# Fitting a nanobody to a mixed surface on ThiS

How can a binder cover hydrophobic side chains while satisfying the charges right beside them? Burying a nonpolar surface is generally favorable, but taking water away from a charged group is costly unless a partner replaces it. This site on the thiamine biosynthesis protein ThiS from Capnocytophaga poses both problems to a 126-residue nanobody.

Target sequence: MEITINNQSVHFEKQPLLEELVLSFTSGKINGIAVALNGKVIAKEQWTATLVNTSDNVLIITATQGG

Starting nanobody: QVQLQESGGGLVQAGGSLRLSCAASGSNLSFFPMGWYRQAPGKEREFVAGIARDGAANYADSVKGRFTISRDNAKNTVYLQMNSLKPEDTAVYYCAVLRLGYRGGRYILRDDPYYWGQGTQVTVSS

Co-folded model of the target and the binder:
Amino acid sequence: MEITINNQSVHFEKQPLLEELVLSFTSGKINGIAVALNGKVIAKEQWTATLVNTSDNVLIITATQGG
Amino acid sequence: QVQLQESGGGLVQAGGSLRLSCAASGSNLSFFPMGWYRQAPGKEREFVAGIARDGAANYADSVKGRFTISRDNAKNTVYLQMNSLKPEDTAVYYCAVLRLGYRGGRYILRDDPYYWGQGTQVTVSS
Repeated sequence: MEITINNQSVHFEKQPLLEELVLSFTSGKINGIAVALNGKVIAKEQWTATLVNTSDNVLIITATQGG
Repeated sequence: QVQLQESGGGLVQAGGSLRLSCAASGSNLSFFPMGWYRQAPGKEREFVAGIARDGAANYADSVKGRFTISRDNAKNTVYLQMNSLKPEDTAVYYCAVLRLGYRGGRYILRDDPYYWGQGTQVTVSS
């Protein structure tokens, strides 16, 4: 399945939970992170209960974007 | 199809060094944490080293100070530099695309990676 994460298409062999996408993208640094799934903000306590499907669009926003 | 191909294994005397490589094809794996596992005959597969998307590394206690994991995202490749090898390091070494979880405030490594490599034999003679 193909999932878009911050405008990049990523291939997944197994259906992921939203939490594992966020952990992989942030390398475990989840403080100050906001997450939207298909334009809807998903609260942190819901990440473990949210499955992501093919063609879903995930946006991960950090409070700090330093170089 | 994603494929992981390990290389660099072989026979080496105790105290020697080897560098393993894991080349990925079929997909860009720069988003994923990557890891190395090993399995000796008659034993369960065990974690050796892992590297996060940002380059942060973790090691099993048995290899700390001797092994170094690294990645080159431009080449879609993960490496394991193995120094000061011991006979107990003898195993088949596997590359894997890791899955992460957070449970009860703990960082956990899932036991069902997205992909496994085919494995490369490392044999350390005394």

Every structure and every verdict on binding here is computed rather than measured. Numbering runs sequentially along each chain and follows no antibody scheme.

Of the nanobody's three binding loops, CDR1 starts against the target's V10, F12, S24 and F25. CDR2 meets target F25, S27 and K29, while CDR3 reaches target F12, L23 and the charged E13, K14, E19 and E20. Each step edits the best design so far, called the parent sequence, and is compared with it.

## The end of CDR3

Step 1. Is the D112T variant predicted to be a stronger binder than the parent sequence, or a weaker one?

Result: A weaker one. The binder's D112 only grazes target K14, yet with threonine there the nanobody has no reliable placement. Losing a negative charge near the lysine may matter, though so faint a contact explains little. D112 stays.

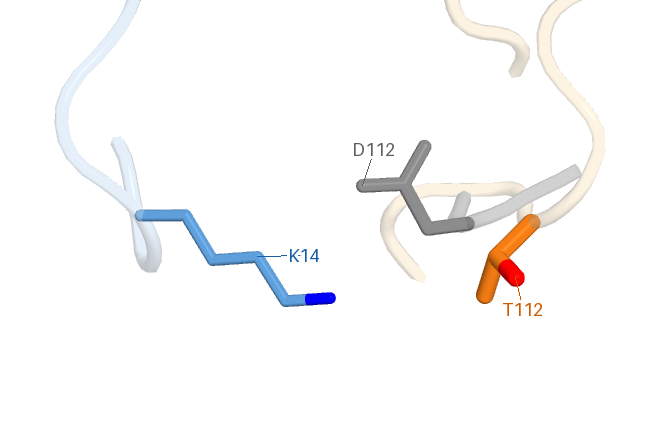
D112T beside target K14, with the old side chain in gray, the new one in orange and the target in blue. Dashes in these pictures mark polar contacts in a single prediction; the text goes by what most predictions agree on, which may be fewer bonds.

Step 2. What does Y115W do to the nanobody's predicted binding?

Result: It enhances it. The binder's Y115 rests against target E13 and hydrogen-bonds to it. Tryptophan gives up that bond but lies against both H11 and E13, so its broader ring plausibly repays the loss by covering more surface. W115 is carried forward.

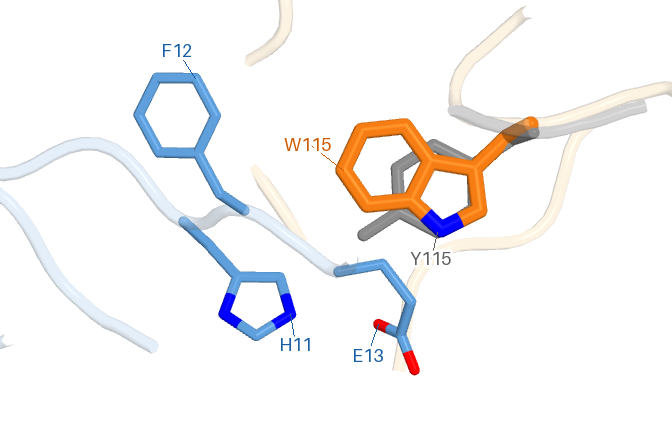
Y115W with target H11, F12 and E13.

## Across the three loops

Step 3. Does F31M damage predicted binding to the target?

Result: It does, severely. In the parent sequence, F31 of CDR1 now nestles among target I5, V10, F12, L21, S24 and F25, a mostly hydrophobic pocket between strands and helix. The methionine variant has no dependable bound structure, which suggests that a flexible nonpolar chain cannot stand in for the flat ring. F31 stays.

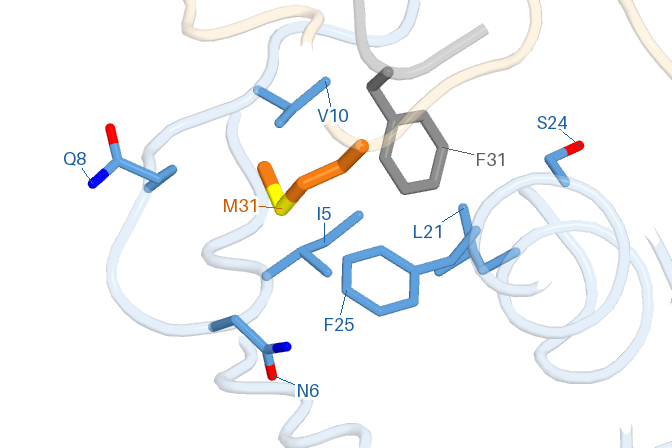
F31M among target residues including I5, V10, L21 and F25.

Step 4. Which better describes the D54Y variant, stronger or weaker in predicted binding?

Result: Far weaker. D54 of CDR2 sits against target S27, hydrogen-bonds to it through both backbone and side chain, and forms a salt bridge with target K29. Tyrosine leaves the binding geometry uncertain, probably because it is bulky and lacks the charge that suits the lysine. The edit is dropped.

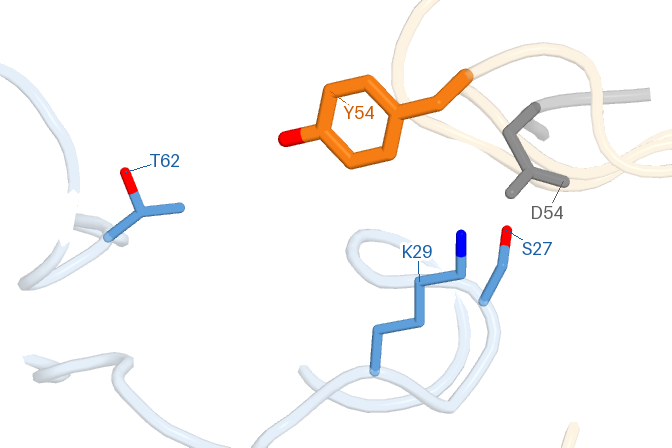
D54Y with target S27, K29 and T62.

Step 5. How does R99Y affect modelled binding?

Result: It impairs it greatly. R99 of CDR3 lies near the like charge of target K14, but it also forms a salt bridge with target E20. With tyrosine, no trustworthy complex emerges. The attraction to E20 appears to be worth more than relief from the repulsion, and R99 remains.

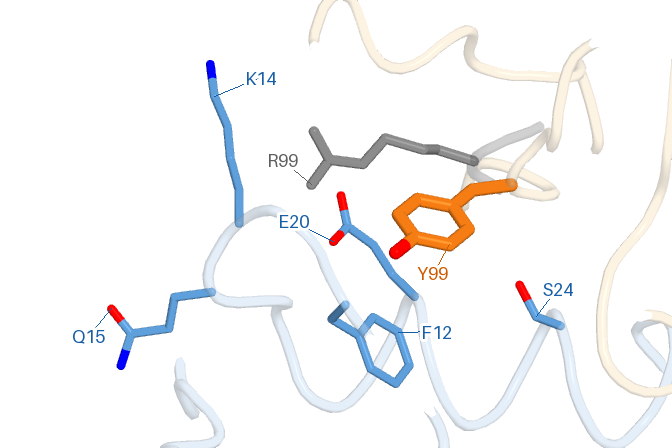
R99Y with target F12, K14, Q15, E20 and S24.

Step 6. Is P113L expected to harm binding?

Result: It is; predicted binding suffers badly. P113 of CDR3 hydrogen-bonds to target K14 through its backbone, and the leucine variant cannot be placed with confidence. Leucine has the same backbone carbonyl, so the likelier loss is the restraint that proline's ring puts on the loop. P113 is kept.

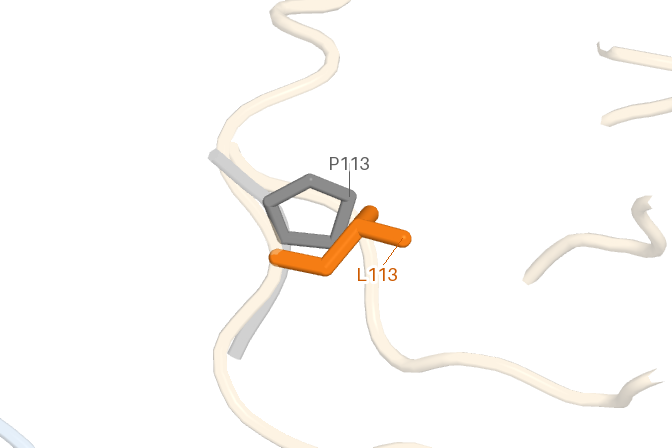
P113L, with no target residue close enough to be drawn.

Step 7. Does L100T make a stronger or a weaker predicted binder than the parent sequence?

Result: A much weaker one. L100 of CDR3 leans on L23 of the target helix, a pairing of two nonpolar side chains. Threonine is shorter and more polar, and may be unable to supply that contact, though the variant's structure is too uncertain to show it. L100 stays.

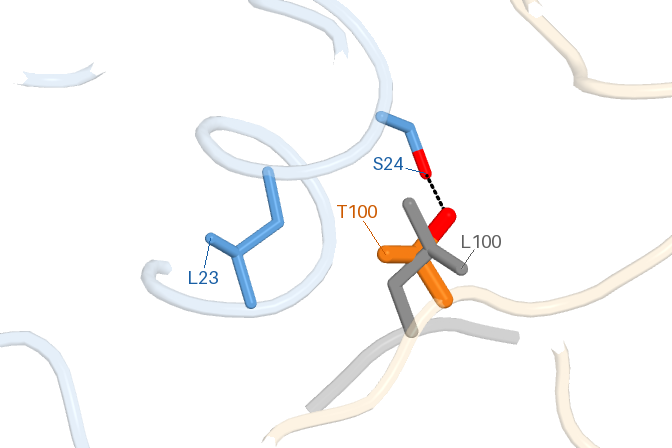
L100T beside target L23 and S24.

Step 8. What do D112R and Y114K together do to predicted binding?

Result: They impair it sharply. In CDR3, D112 brushes target K14, while Y114 lies against target F12 and K14 and hydrogen-bonds to E20. The variant has no convincing placement. Added positive charge near K14 could be repulsive, but the blame cannot be divided between the edits, and neither is kept.

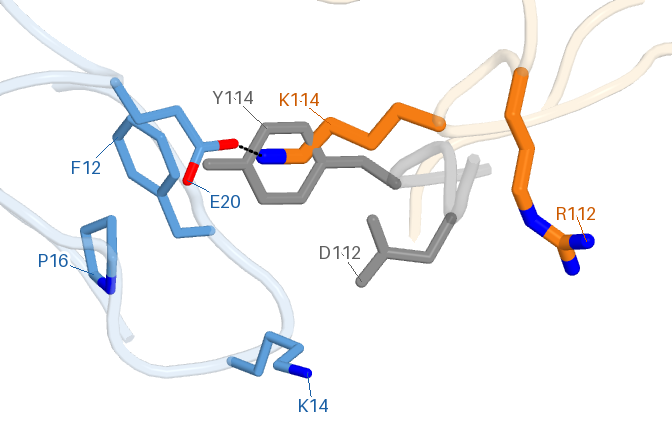
Y114K and D112R with target F12, K14, P16 and E20.

## Around the target's F12

Step 9. Does F31Y hurt binding in the model?

Result: It does, and by a wide margin. Tyrosine preserves the ring of the binder's F31 but adds a hydroxyl, and the complex becomes uncertain. The pocket lined by target I5, F12, L21 and F25 may offer that group neither room nor a hydrogen-bond partner. The edit is discarded.

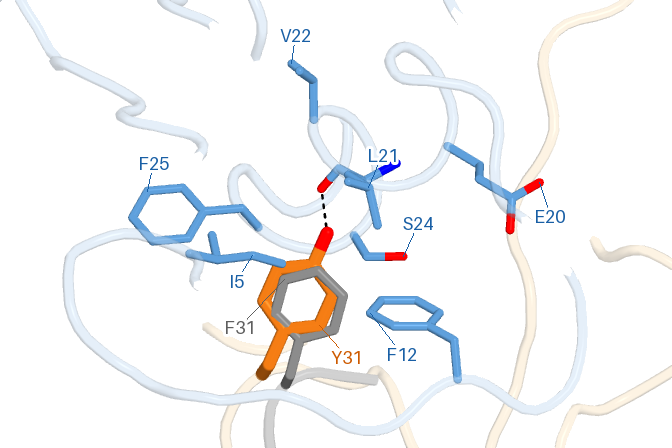
F31Y among target residues including I5, F12, L21 and F25.

Step 10. Stronger or weaker than the parent sequence: which is the prediction for F32L?

Result: Far weaker. F32 of CDR1 covers V10 and F12 on a target strand, and leucine yields no reliable arrangement. Since both side chains are hydrophobic, the reach and flat face of the ring are probably what count. F32 remains.

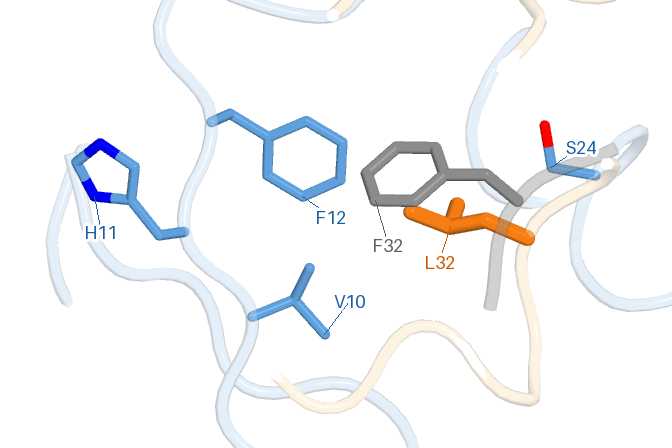
F32L with target V10, H11, F12 and S24.

Step 11. What is the computed effect of Y114Q on binding?

Result: It enhances it greatly. Like the tyrosine, the binder's Q114 lies against target F12 and K14, but it trades the hydrogen bond to E20 for bonds to the backbone of target E13 and K14. Glutamine's amide can both donate and accept, which seems to suit this exposed stretch of main chain. Q114 joins W115 in the parent sequence.

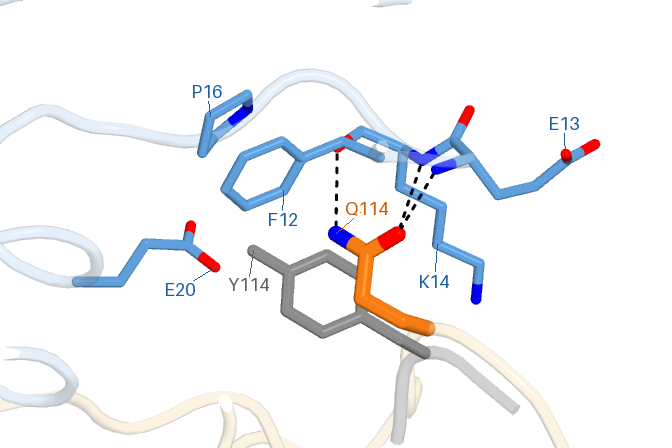
Y114Q with target F12, E13, K14, P16 and E20.

## The target helix and the pocket beside it

Step 12. Do L100N and P113D together damage predicted binding?

Result: They do; it suffers heavily. The binder's L100 touches target L23 and its P113 backbone bonds to target K14, whereas the variant has no secure placement. Both positions have already proved sensitive to other substitutions, so either edit, or both, could be responsible. Neither is carried forward.

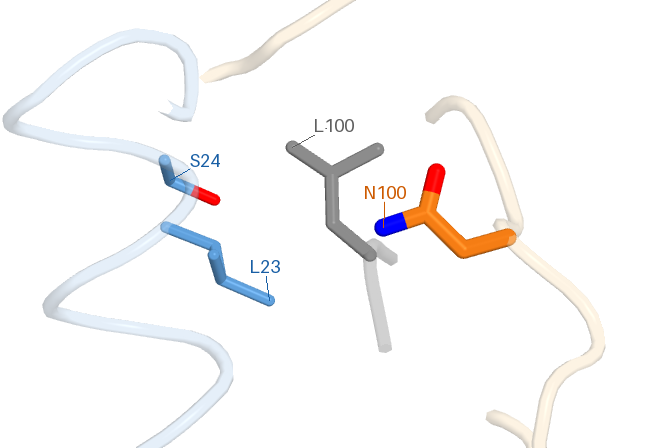
L100N near target L23 and S24, with the variant laid onto the earlier design's pose.

Step 13. Should we expect the F31G variant to bind more strongly or more weakly?

Result: Much more weakly, by prediction. Glycine removes the whole side chain that the binder sets between the target's strands and helix, and no dependable complex is found. An empty pocket and a looser CDR1 are both reasonable explanations. F31 stays.

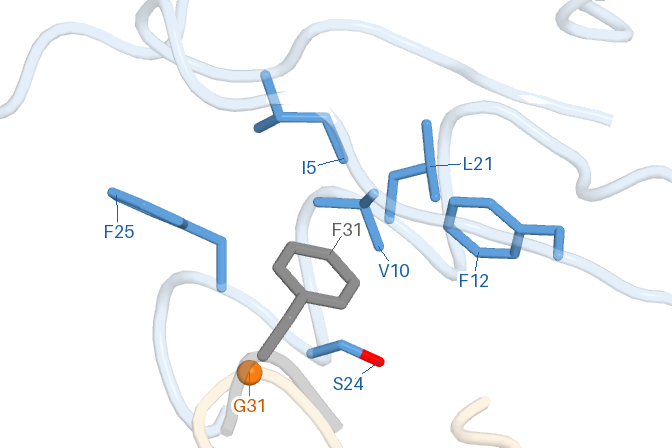
F31G laid onto the earlier design's pose, with target I5, V10, F12, L21, S24 and F25.

Step 14. What does F31V do to modelled binding?

Result: It impairs it severely. The binder's V31 still reaches target V10 and F25 but loses I5, F12, L21 and S24. Over in CDR3, Q114 also loses its contact with target F12. Valine appears too short to fill the pocket, with effects that spread to another loop, and the edit is dropped.

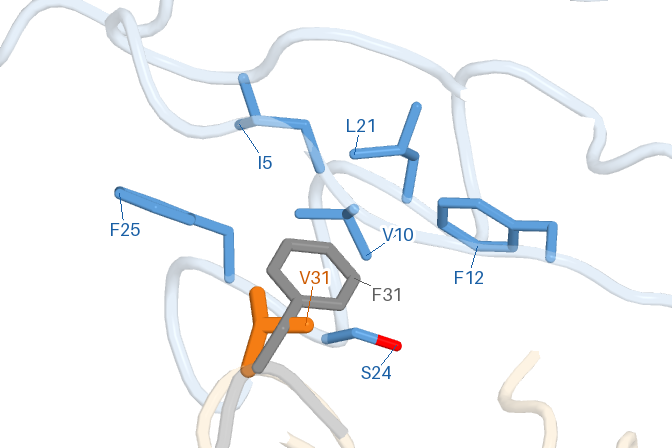
F31V with target I5, V10, F12, L21, S24 and F25.

Step 15. Is L100E predicted to damage binding?

Result: It is, and the loss is large. The binder's E100 gives up the contact with target L23 and only skims E20 and S24, bringing an acid near another acid.

Its neighbors shift too. Binder R99 gains a hydrogen bond to the target's Q15 backbone and escapes the like charge of K14. Binder D112 swaps a backbone hydrogen bond to K14 for a salt bridge, and Q114 loses touch with target F12. The new polar contacts apparently cannot repay the lost nonpolar ones, so L100 stays.

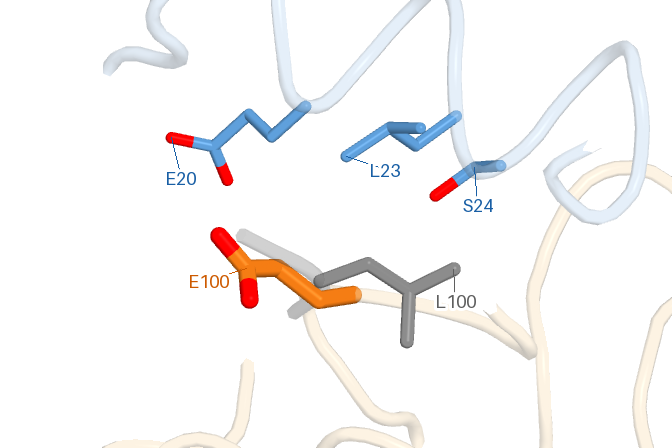
L100E with target E20, L23 and S24.

Step 16. Which fits the R53I variant, a stronger predicted binder or a weaker one?

Result: A far weaker one. R53 of CDR2 lies along target F25 and hydrogen-bonds to that residue's backbone, while its own backbone bonds to target S27. Isoleucine's side chain can donate no hydrogen bond, which may be why the variant lacks a reliable placement. R53 is kept.

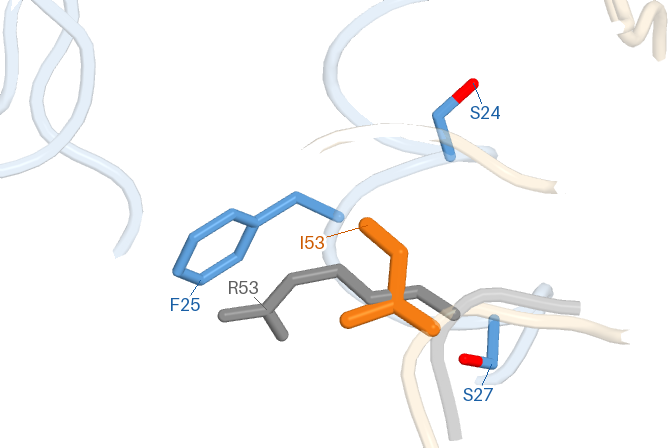
R53I with target S24, F25 and S27.

Step 17. How does F31L change expected binding?

Result: It impairs it greatly. The binder's F31 spans the pocket from target I5 to F25, but with leucine the bound structure is uncertain. Taken with methionine, tyrosine, glycine and valine, this suggests a need for both the shape of a ring and a wholly nonpolar side chain. F31 remains.

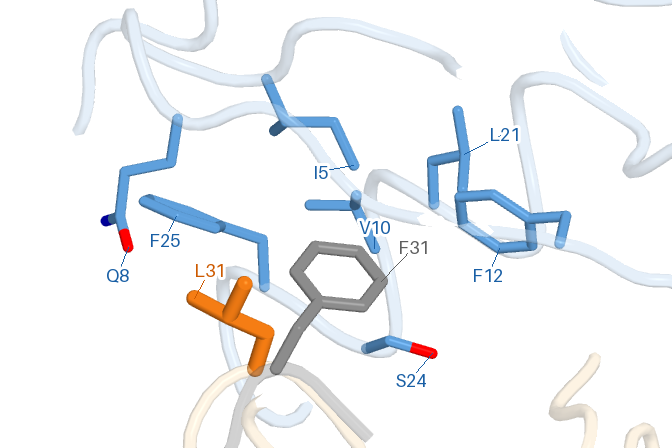
F31L among target residues including I5, V10, F12, L21 and F25.

## The periphery of CDR2 and CDR3

Step 18. Do N58E and L109I together damage predicted binding?

Result: They don't; predicted binding improves. Neither binder position 58 in CDR2 nor 109 in CDR3 holds a steady contact with the target, before or after, so the contacts do not explain the gain. Loop shape or overall charge might contribute, but neither edit can be credited alone. Both are carried forward.

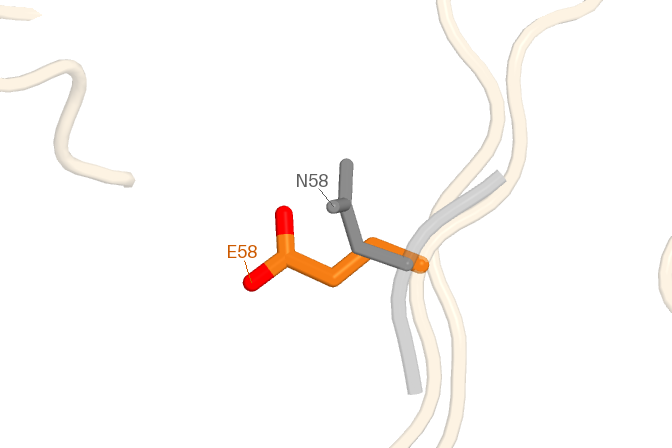
N58E, with no target residue close enough to be drawn.

## The whole interface

The best design carries N58E, L109I, Y114Q and Y115W. It is predicted to bind far better than the starting nanobody, and its interface is modelled with confidence.

Final sequence: QVQLQESGGGLVQAGGSLRLSCAASGSNLSFFPMGWYRQAPGKEREFVAGIARDGAAEYADSVKGRFTISRDNAKNTVYLQMNSLKPEDTAVYYCAVLRLGYRGGRYIIRDDPQWWGQGTQVTVSS

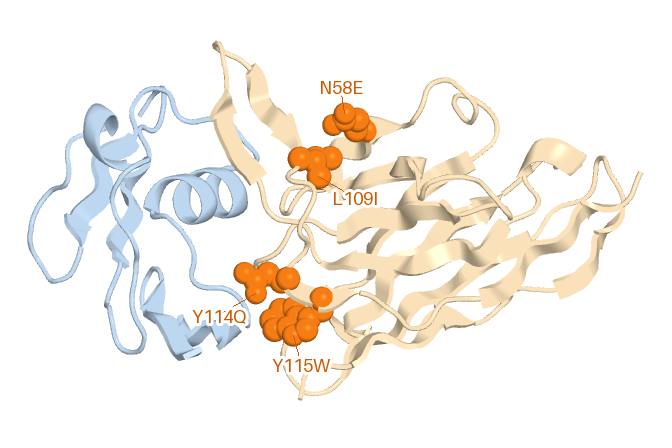
The final complex, with the target in pale blue, the binder in pale orange and the side chains that differ from the start as orange spheres.

So what does this target want from a binder? On the nonpolar surface, the predictions favor phenylalanine at binder position 31 to fill the pocket, another at 32 over target V10 and F12, and leucine at 100 against target L23. At 115 they favor the broad ring of tryptophan, which in the final design covers target H11, F12 and E13.

Around that core, they favor well-matched polar partners. The binder's D54 pairs with target K29, and its R99 with target E20. Its R53 and Q114 hydrogen-bond to the target's backbone, while its D112 and P113 offer their own backbones to target K14. Away from the contact surface, binder E58 and I109 are supported only as a pair.

The predictions argue against replacing the CDR1 phenylalanines with aliphatic side chains, adding a hydroxyl at 31, making position 100 polar, or giving up R53, D112, P113 or the salt bridges at 54 and 99. They also disfavor positive charges placed together at 112 and 114. Overall, they favor nonpolar side chains that fit the target's shape closely, bordered by polar groups that each have a specific partner.